The target is a bacterial protein of the glyoxalase/bleomycin resistance protein/dioxygenase family. Its site spans a helix, the following loop and neighbouring strands, and the binder is a 94-residue minibinder. All structures and binding effects described here are inferred by computation, not observed in experiments.

Target sequence: MISHIDHIVLTVADVEQSVRFYEDVLGMEAVTFSNGRRAVKFGNQKINFHTAGQELRNHALEGSGDLCLISDWKVEEITAHLQAKQVSILEGPVEKTGATSTIISVYFNDPDNNLIEVSVRSESI

Starting binder: GLSDKEIQAKILRNLRLHRLSLKKKKAKGLKRGKQHNYLEEIPSGGSLPAFRFVFPVNKNFSLVFSFEASSEKKAKKLLKKAIDSDPEVKKVFQ

Folding the sequences together gives this model.
């Protein structure tokens, strides 16, 4: 029935701050839709940003996000990049279990304390 | 649960990953001199105590991993055994 995720929504305090972070730190593509809404794109997916209460049916609060994102970089390139961007590592590099393989992960927070895990695939499970 | 040997092997793999990150020039803050790695107990979601190994690259940036062990004494012993088991890791983390 379901084949893949098209997009997710993160609840954030400041949409432009979040767009800059995901663009600058995670290399995502900032986009503006015709209605002025801002998002970031990566691969065949996107992340939309809402402030709390913008969508009454969405009950998420700031910091509720917890994402694992796959990177094609080497893990040492990711850690050097995070250092250069002054993003503190909460944990990593560490070996973890991904959906289809062992992954090597680095964890950090975005501006709203959503948890971001950036991972490199290592070997199939 | 994992055996002591399995825990030691996981610690060693994570230390090797940390060593790879430290070999790049951009990962400045080499281990010599005043900065010391350390081990601290952290809240555990499982049945064993959890410990975090912290390697400060500089005052604002650290490399970090966690593992479980039955006590702080055991955690230190397993970490030491993992470090001592690989000469390249030992050069960096002893």
């Amino acid at each position: 029935m379901i084949s893949h995720i098209d997009h997710i929504v993160l609840t954030v305090a400041d949409v432009e701050q979040s767009v800059r972070f995901y663009e600058d730190v995670l290399g995502m593509e900032a986009v503006t839709f015709s209605n002025g809404r801002r998002a970031v794109k990566f691969g065949n997916q996107k992340i939309n940003f809402h402030t709390a209460g913008q969508e009454l049916r969405n009950h998420a609060l700031e910091g509720s996000g917890d994402l694992c994102l796959i990177s094609d970089w080497k893990v040492e390139e990711i850690t050097a990049h995070l250092q250069a961007k002054q993003v503190s590592i909460l944990e990593g590099p560490v070996e973890k279990t991904g959906a289809t393989s062992t992954i090597i992960s680095v964890y950090f927070n975005d501006p709203d304390n959503n948890l971001i895990e950036v991972s490199v695939r290592s070997e199939s499970i | 649960g994992l055996s002591d040997k399995e825990i030691q092997a996981k610690i060693l793999r994570n230390l090797r990953l940390h060593r790879l990150s430290l070999k790049k020039k951009k990962a400045k803050g080499l281990k010599r001199g005043k900065q010391h790695n350390y081990l601290e107990e952290i809240p555990s979601g499982g049945s064993l105590p959890a410990f975090r190994f912290v390697f400060p690259v500089n005052k604002n940036f650290s490399l970090v991993f966690s593992f479980e062990a039955s006590s702080e004494k055991k955690a230190k012993k397993l970490l030491k055994k993992a470090i001592d088991s690989d000469p390249e890791v030992k050069k960096v983390f002893q």

On the target, the helix contributes residues between Glu76 and Ala84, the loop runs from Val87 to Pro93, and the strands supply Val94, Glu95 and Ile104. The binder faces them with its first helix and third strand. Each candidate is built from and compared with the baseline, the best design so far. Substituted residues always belong to the binder.

## Candidate 1

Q: What happens with Asn14→His and His18→Ala in the first helix, plus Asn58→Glu in the second strand?

A: The candidate ranks far lower and has no reliable docked structure. In the baseline, Asn14 touches the target's Val94 and hydrogen-bonds to the Glu95 backbone, while His18 covers Gly92 and Pro93 and bonds to the Pro93 backbone. Asn58 only grazes Gln83. Alanine may leave the loop uncovered, but the substitutions cannot be judged separately.

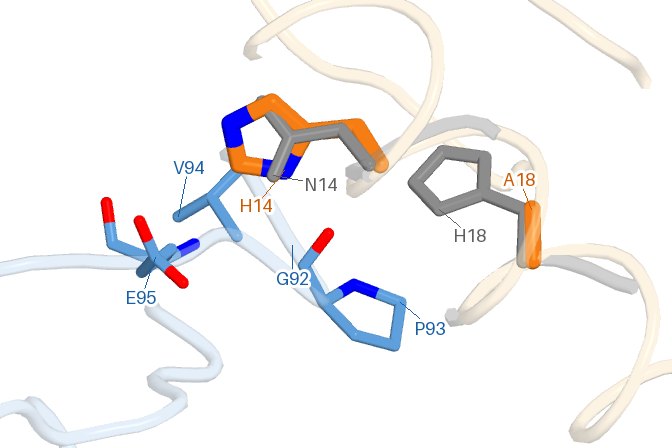
Asn14→His and His18→Ala on the baseline pose near target Gly92 to Glu95, with old side chains gray, new ones orange and target residues blue. Only one of the repeated predictions is pictured each time, with dashes for its possible hydrogen bonds; some don't hold up in repeat predictions, and the text doesn't count them.

## Candidate 2

Q: How does the combination of His18→Ala, Val64→Ala and Asp84→Glu fare?

A: Predicted binding is much weaker, with no dependable pose. Val64, in the third strand, originally lies against the target's Glu91 and pairs backbones with Gly92. Shrinking it along with His18 plausibly strips packing from that loop. Asp84, in the second helix, has no lasting target contact.

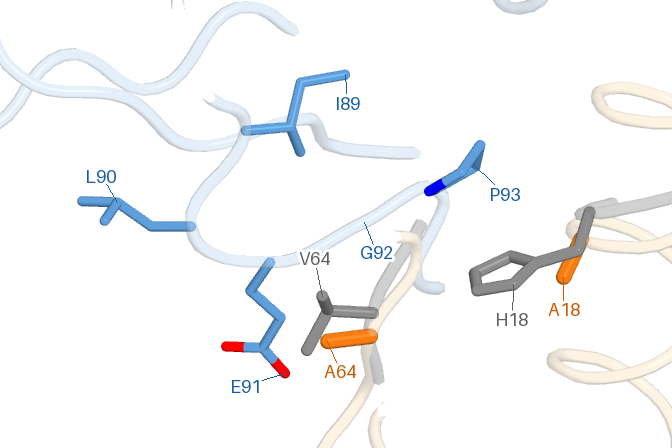
Val64→Ala and His18→Ala beside target Ile89 to Pro93.

## Candidate 3

Q: What does Gly33→Asp do in a binder loop?

A: It brings a large predicted loss, and the binder cannot be placed with confidence. Gly33 makes no steady contact with the target, so contacts offer no explanation. The loop may need glycine's backbone freedom.

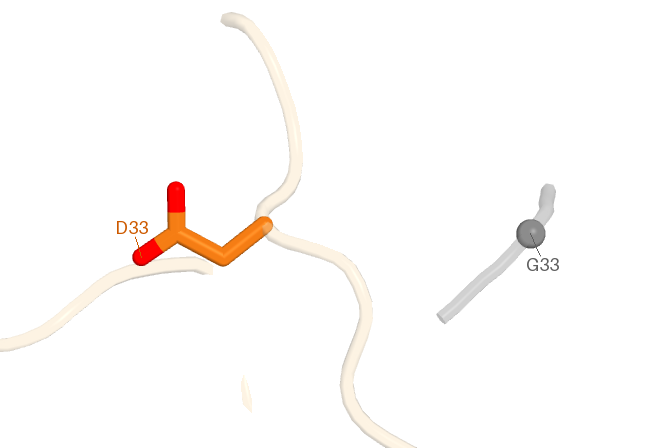
Gly33→Asp on the baseline pose, with no target residue near enough to draw.

## Candidate 4

Q: What follows from Leu20→Pro, Lys24→Phe and Phe61→Met?

A: The candidate comes out far behind in the prediction, its pose uncertain. In the baseline, Leu20 brushes the target's Glu76, Lys24 rests on it, and Phe61 in the third strand covers Leu82, Gln83 and Ile89. Proline could disrupt the helix and methionine could fit less snugly, but neither effect is isolated.

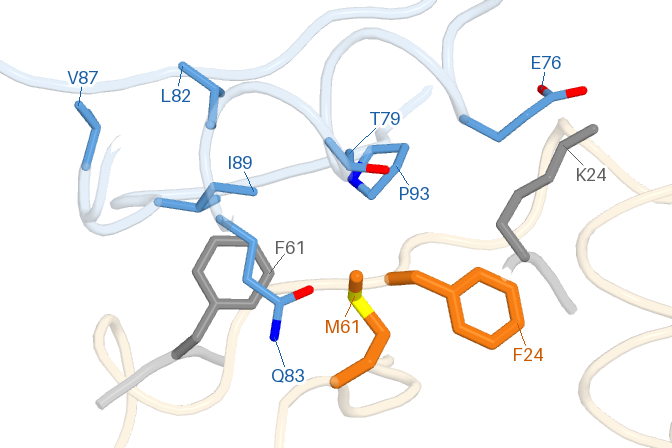
Phe61→Met and Lys24→Phe on the baseline pose near target Glu76, Leu82, Gln83 and Ile89.

## Candidate 5

Q: How does the first helix respond to Asn14→Thr, His18→Arg and Lys24→Asp?

A: This is expected to be a much weaker binder, and no trustworthy pose emerges. The residues that bond to the target's Pro93 and Glu95 backbones are replaced together. Aspartate would also put negative charge where lysine meets Glu76. Any of these could contribute.

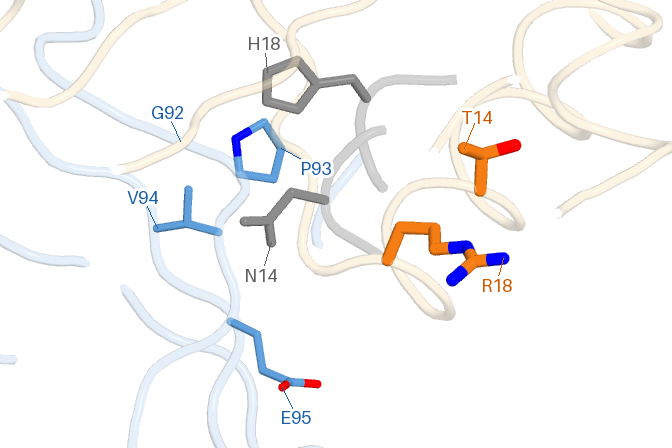
His18→Arg and Asn14→Thr on the baseline pose beside target Gly92 to Glu95.

## Candidate 6

Q: What is the effect of Lys28→Gln in the first helix?

A: The design ranks far lower and loses its well-defined placement. The substitution removes a positive charge, but Lys28 has no steady target contact in this baseline, so the cause is unclear.

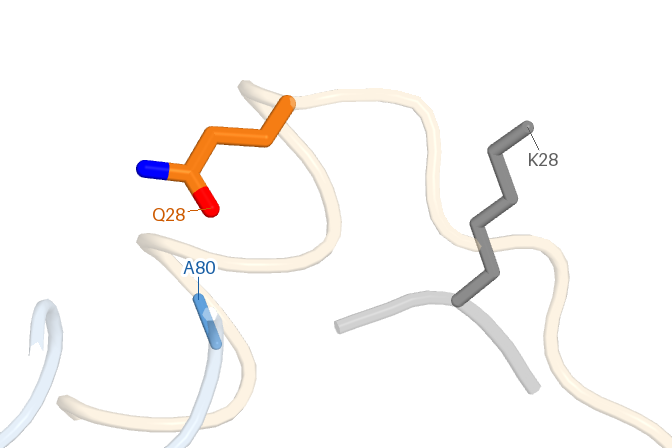
Lys28→Gln on the baseline pose near target Ala80.

## Candidate 7

Q: What about Ser62→Lys in the third strand?

A: A large predicted loss follows, without a credible pose. Ser62 only skims the target's Ile89. A long, charged side chain may be awkward beside that hydrophobic residue, though so faint a contact explains little.

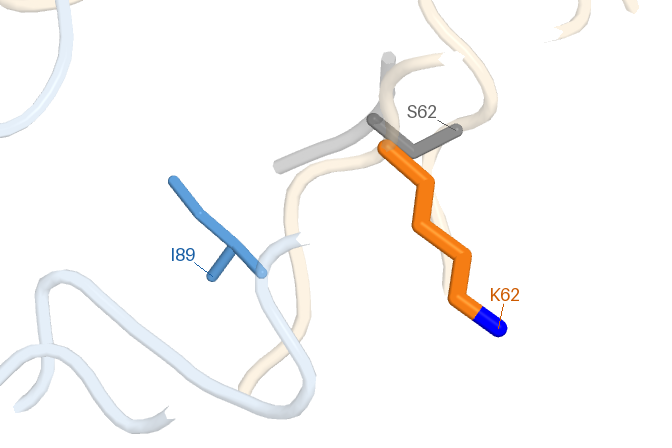
Ser62→Lys near target Ile89.

## Candidate 8

Q: How does Leu20→Phe fare in the first helix?

A: Predicted binding is far weaker, and the docking is unreliable. Leu20 hardly reaches the target's Glu76, so lost contact is an unlikely cause. The rigid ring might disturb the binder's own packing.

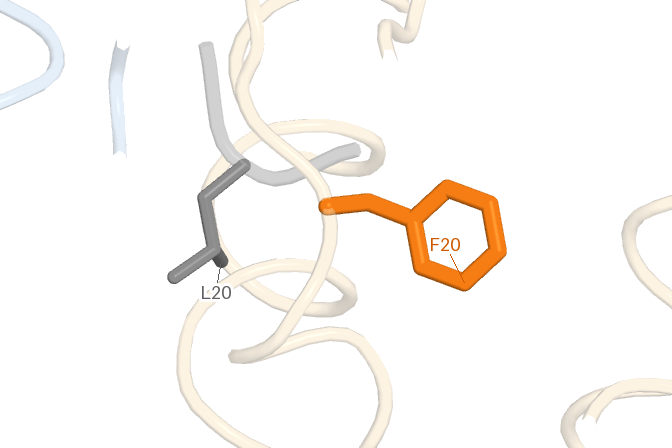
Leu20→Phe on the baseline pose, with no target residue within drawing range.

## Candidate 9

Q: What comes of Ala27→Tyr in the same helix?

A: It falls far behind in the prediction and yields no secure pose. Ala27 has no regular contact to lose. Tyrosine might crowd the nearby target helix, but the contacts do not establish this.

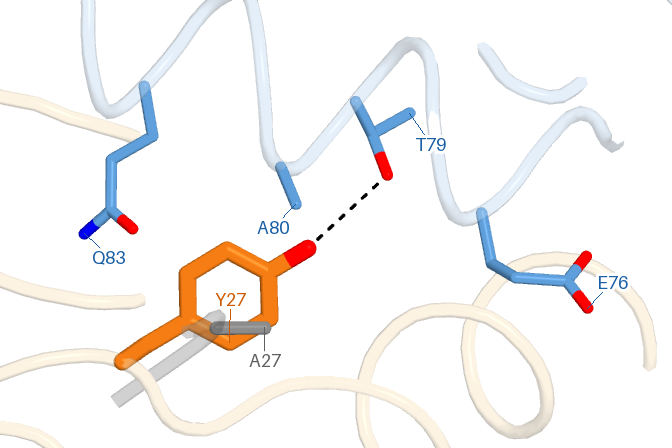
Ala27→Tyr near target Glu76, Thr79, Ala80 and Gln83.

## Candidate 10

Q: What does His18→Leu do on its own?

A: The ranking is essentially unchanged, and the baseline stays. Leucine still packs against the target's Pro93 but gives up the backbone hydrogen bond and the Gly92 contact. The binder's Asn14 lets go of Val94 and Glu95, while its Leu17 picks up Glu95. Nonpolar packing at position 18 thus seems able to stand in for histidine's bond.

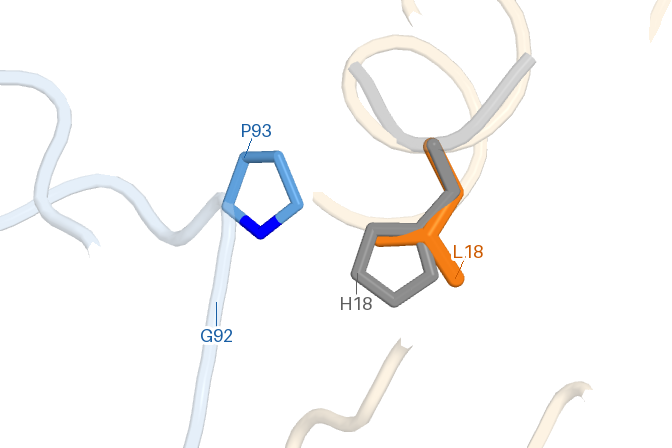
His18→Leu beside target Gly92 and Pro93.

## Candidate 11

Q: What is the result of Leu63→Lys in the third strand?

A: The candidate is expected to bind much more weakly, with no convincing pose. Leu63 lightly touches the target's Thr79, Ile89, Gly92 and Pro93. These surroundings are largely nonpolar, so burying a charge there is probably costly.

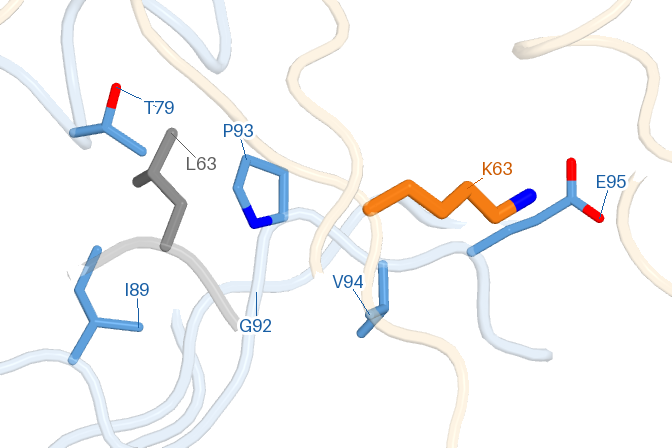
Leu63→Lys on the baseline pose near target Thr79, Ile89, Gly92 and Pro93.

## Candidate 12

Q: How does Lys25→Ile fare in the first helix?

A: It ranks far higher and becomes the baseline. Lys25 makes no steady target contact, whereas isoleucine packs against Ala80 on the target helix. A compact hydrophobic side chain likely suits alanine's exposed methyl group better than a flexible, charged one, extending the interface along the binder's helix.

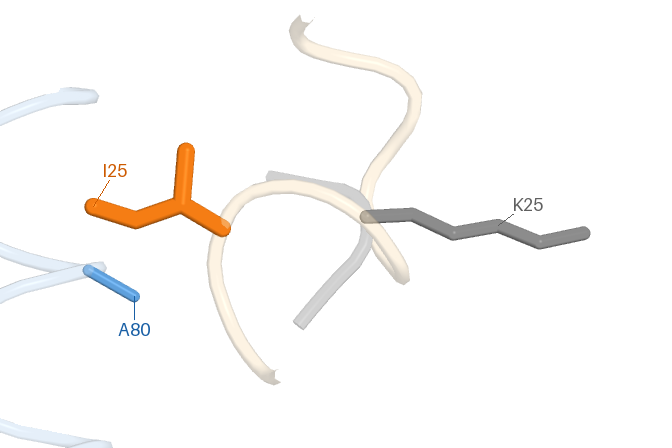
Lys25→Ile beside target Ala80, with the old binder laid onto the new pose.

## Candidate 13

Q: With Ile25 in place, what do His18→Phe, Lys24→Met and Ser66→Tyr do?

A: They give a predicted gain, and all are carried into the new baseline. Phe18 trades histidine's hydrogen bond for packing across the target's Gly92 as well as Pro93. Met24 keeps the Glu76 contact and adds Glu77, presumably along their carbon stems. Tyr66, in the third strand, lies against Glu91 where serine hydrogen-bonded to it.

Elsewhere, the binder's Lys31 gains a backbone hydrogen bond to Gln83, Phe61 reaches Val87 and Leu63 settles on Pro93, while Phe65 leaves Val94. Broader packing appears to outweigh the lost bonds, though no single substitution can take the credit.

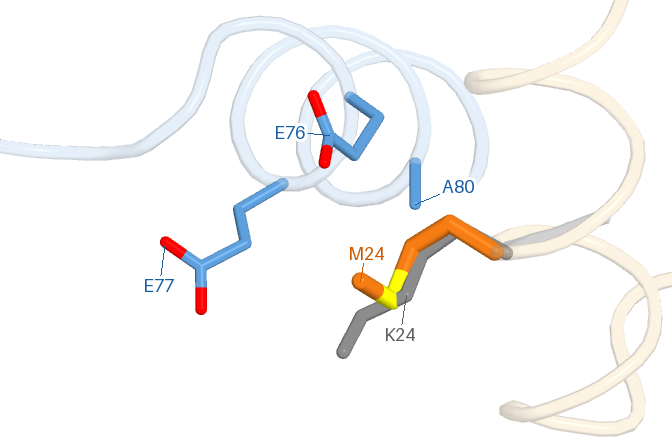
Lys24→Met beside target Glu76, Glu77 and Ala80.

## Candidate 14

Q: What happens with Leu17→Val, Leu20→Tyr and Val64→Ile?

A: Predicted binding is much weaker, and the pose becomes uncertain. In the baseline, Leu17 sits on the target's hydrophobic Pro93, Val94 and Ile104, Leu20 now rests on Glu76, and Val64 lies along Glu91 and Gly92. Valine may be too short at 17, and tyrosine echoes the ring tried at 20 earlier, but their shares are unknown.

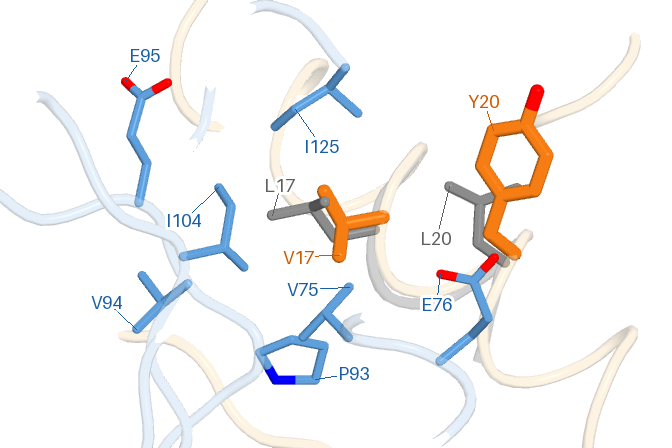
Leu17→Val and Leu20→Tyr near target Glu76, Pro93, Val94 and Ile104.

## Candidate 15

Q: How do Asn14→His, Phe18→Ala and Met24→Glu compare with the baseline?

A: Together they rank far lower. His14 preserves the contact with the target's Val94, but Ala18 no longer reaches Gly92 or Pro93. Glu24 still touches Glu76 and Glu77, now with a like charge close to Glu77. The binder also loses Ile25's contact with Gln83, Phe61's with Val87 and Leu63's with Pro93. Reduced packing and repulsion probably both play a part.

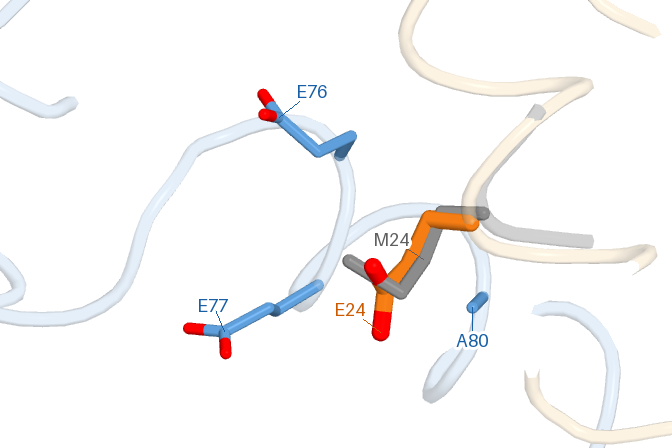
Met24→Glu beside target Glu76, Glu77 and Ala80.

## Candidate 16

Q: What results from Phe18→Tyr, Phe61→Ile and Leu63→Gly?

A: The predicted loss is large, and no reliable complex forms in the model. The baseline's Phe61 spans the target's Leu82, Gln83, Val87 and Ile89, while Phe18 and Leu63 both meet Pro93. Isoleucine and glycine offer less hydrophobic surface, and tyrosine adds a hydroxyl that may lack a partner. Their effects cannot be separated.

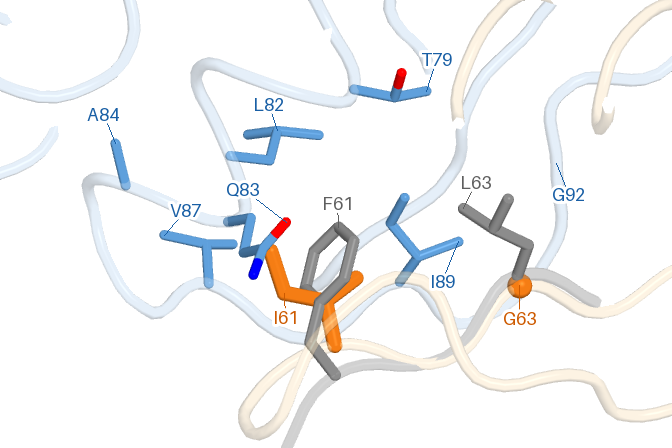
Phe61→Ile and Leu63→Gly on the baseline pose near target Leu82, Gln83, Val87 and Ile89.

## Candidate 17

Q: What does Arg13→Trp do in the first helix?

A: It comes out behind in the prediction. Arg13 forms a salt bridge with the target's Glu95, whereas tryptophan merely leans on it. The binder's Asn14, Phe18 and Leu63 also lose contact with Val94, Gly92 and Pro93, respectively. The charge pair may help hold this end of the helix in position.

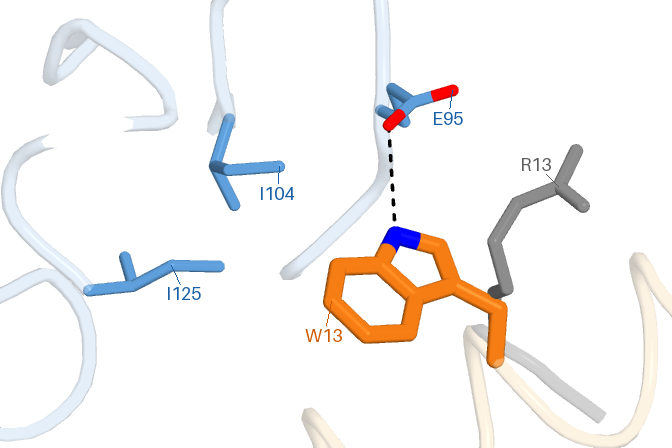
Arg13→Trp near target Glu95, Ile104 and Ile125.

## Candidate 18

Q: What is the effect of Val64→Gly alone?

A: The design is expected to be a far weaker binder. The backbone hydrogen bond to the target's Gly92 survives, but the packing on Glu91 disappears. Valine probably matters both for that contact and for its tendency to stabilize a strand, which glycine lacks.

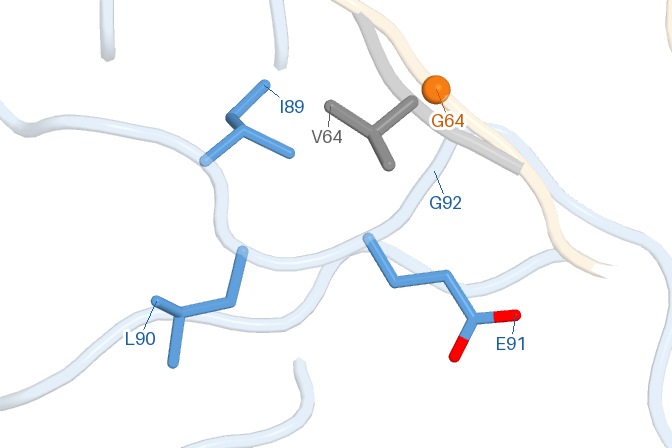
Val64→Gly beside target Ile89 to Gly92.

## Candidate 19

Q: How does the combination of Phe18→Val, Ile25→Tyr and Asn60→Glu fare?

A: It ranks far lower, with no dependable placement. Valine may fall short of the target's Gly92 and Pro93, and tyrosine may be too bulky where Ile25 meets Ala80 and Gln83. Asn60, in a loop, only brushes Ser88. The responsible substitution cannot be singled out.

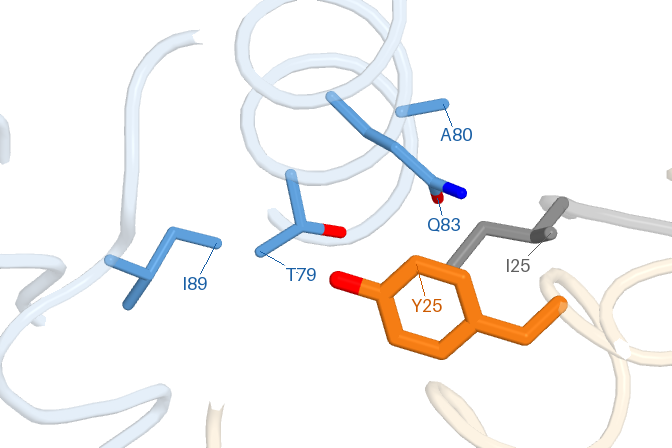
Ile25→Tyr near target Thr79, Ala80, Gln83 and Ile89.

## The final design

Candidate 13 is the best overall, carrying Lys25→Ile, His18→Phe, Lys24→Met and Ser66→Tyr. It ranks far higher than the start, and its interface is predicted with confidence.

Final binder: GLSDKEIQAKILRNLRLFRLSLKMIKAKGLKRGKQHNYLEEIPSGGSLPAFRFVFPVNKNFSLVFYFEASSEKKAKKLLKKAIDSDPEVKKVFQ

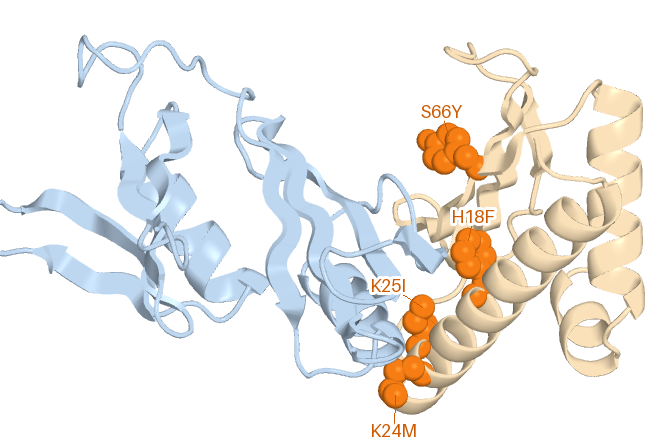
The final complex, with the target pale blue, the binder pale orange and the side chains that differ from the start as orange spheres.

## What this target wants

The predictions favor broad nonpolar packing held in place by selected polar contacts. On the binder's first helix, the clearest gain comes from isoleucine at 25 against the target's Ala80. Leu17 covers Pro93, Val94 and Ile104, and position 18 appears to need enough bulk to reach Pro93. Phenylalanine there is favored as a set with Met24, against Glu76 and Glu77, and Tyr66, against Glu91. Arg13 pairs with the target's Glu95, and Ser21 hydrogen-bonds to Thr79. The binder's Lys28, Leu30 and Lys31 extend the contact over Ala80, Gln83 and Ala84.

On the third strand, the predictions favor keeping the ring of Phe61 over the target's Leu82, Val87 and Ile89, a hydrophobic Leu63 by Pro93, and Val64 packing on Glu91 while pairing backbones with Gly92.

Individually, they disfavor lysine at binder positions 62 or 63, glycine at 64, tryptophan at 13, phenylalanine at 20 and tyrosine at 27. Alanine at 18 and acidic residues at 24 also look unfavorable, though they appear only in combinations. The large predicted losses from Gly33→Asp and Lys28→Gln in the starting design warn that a position without steady target contact is not necessarily free to change.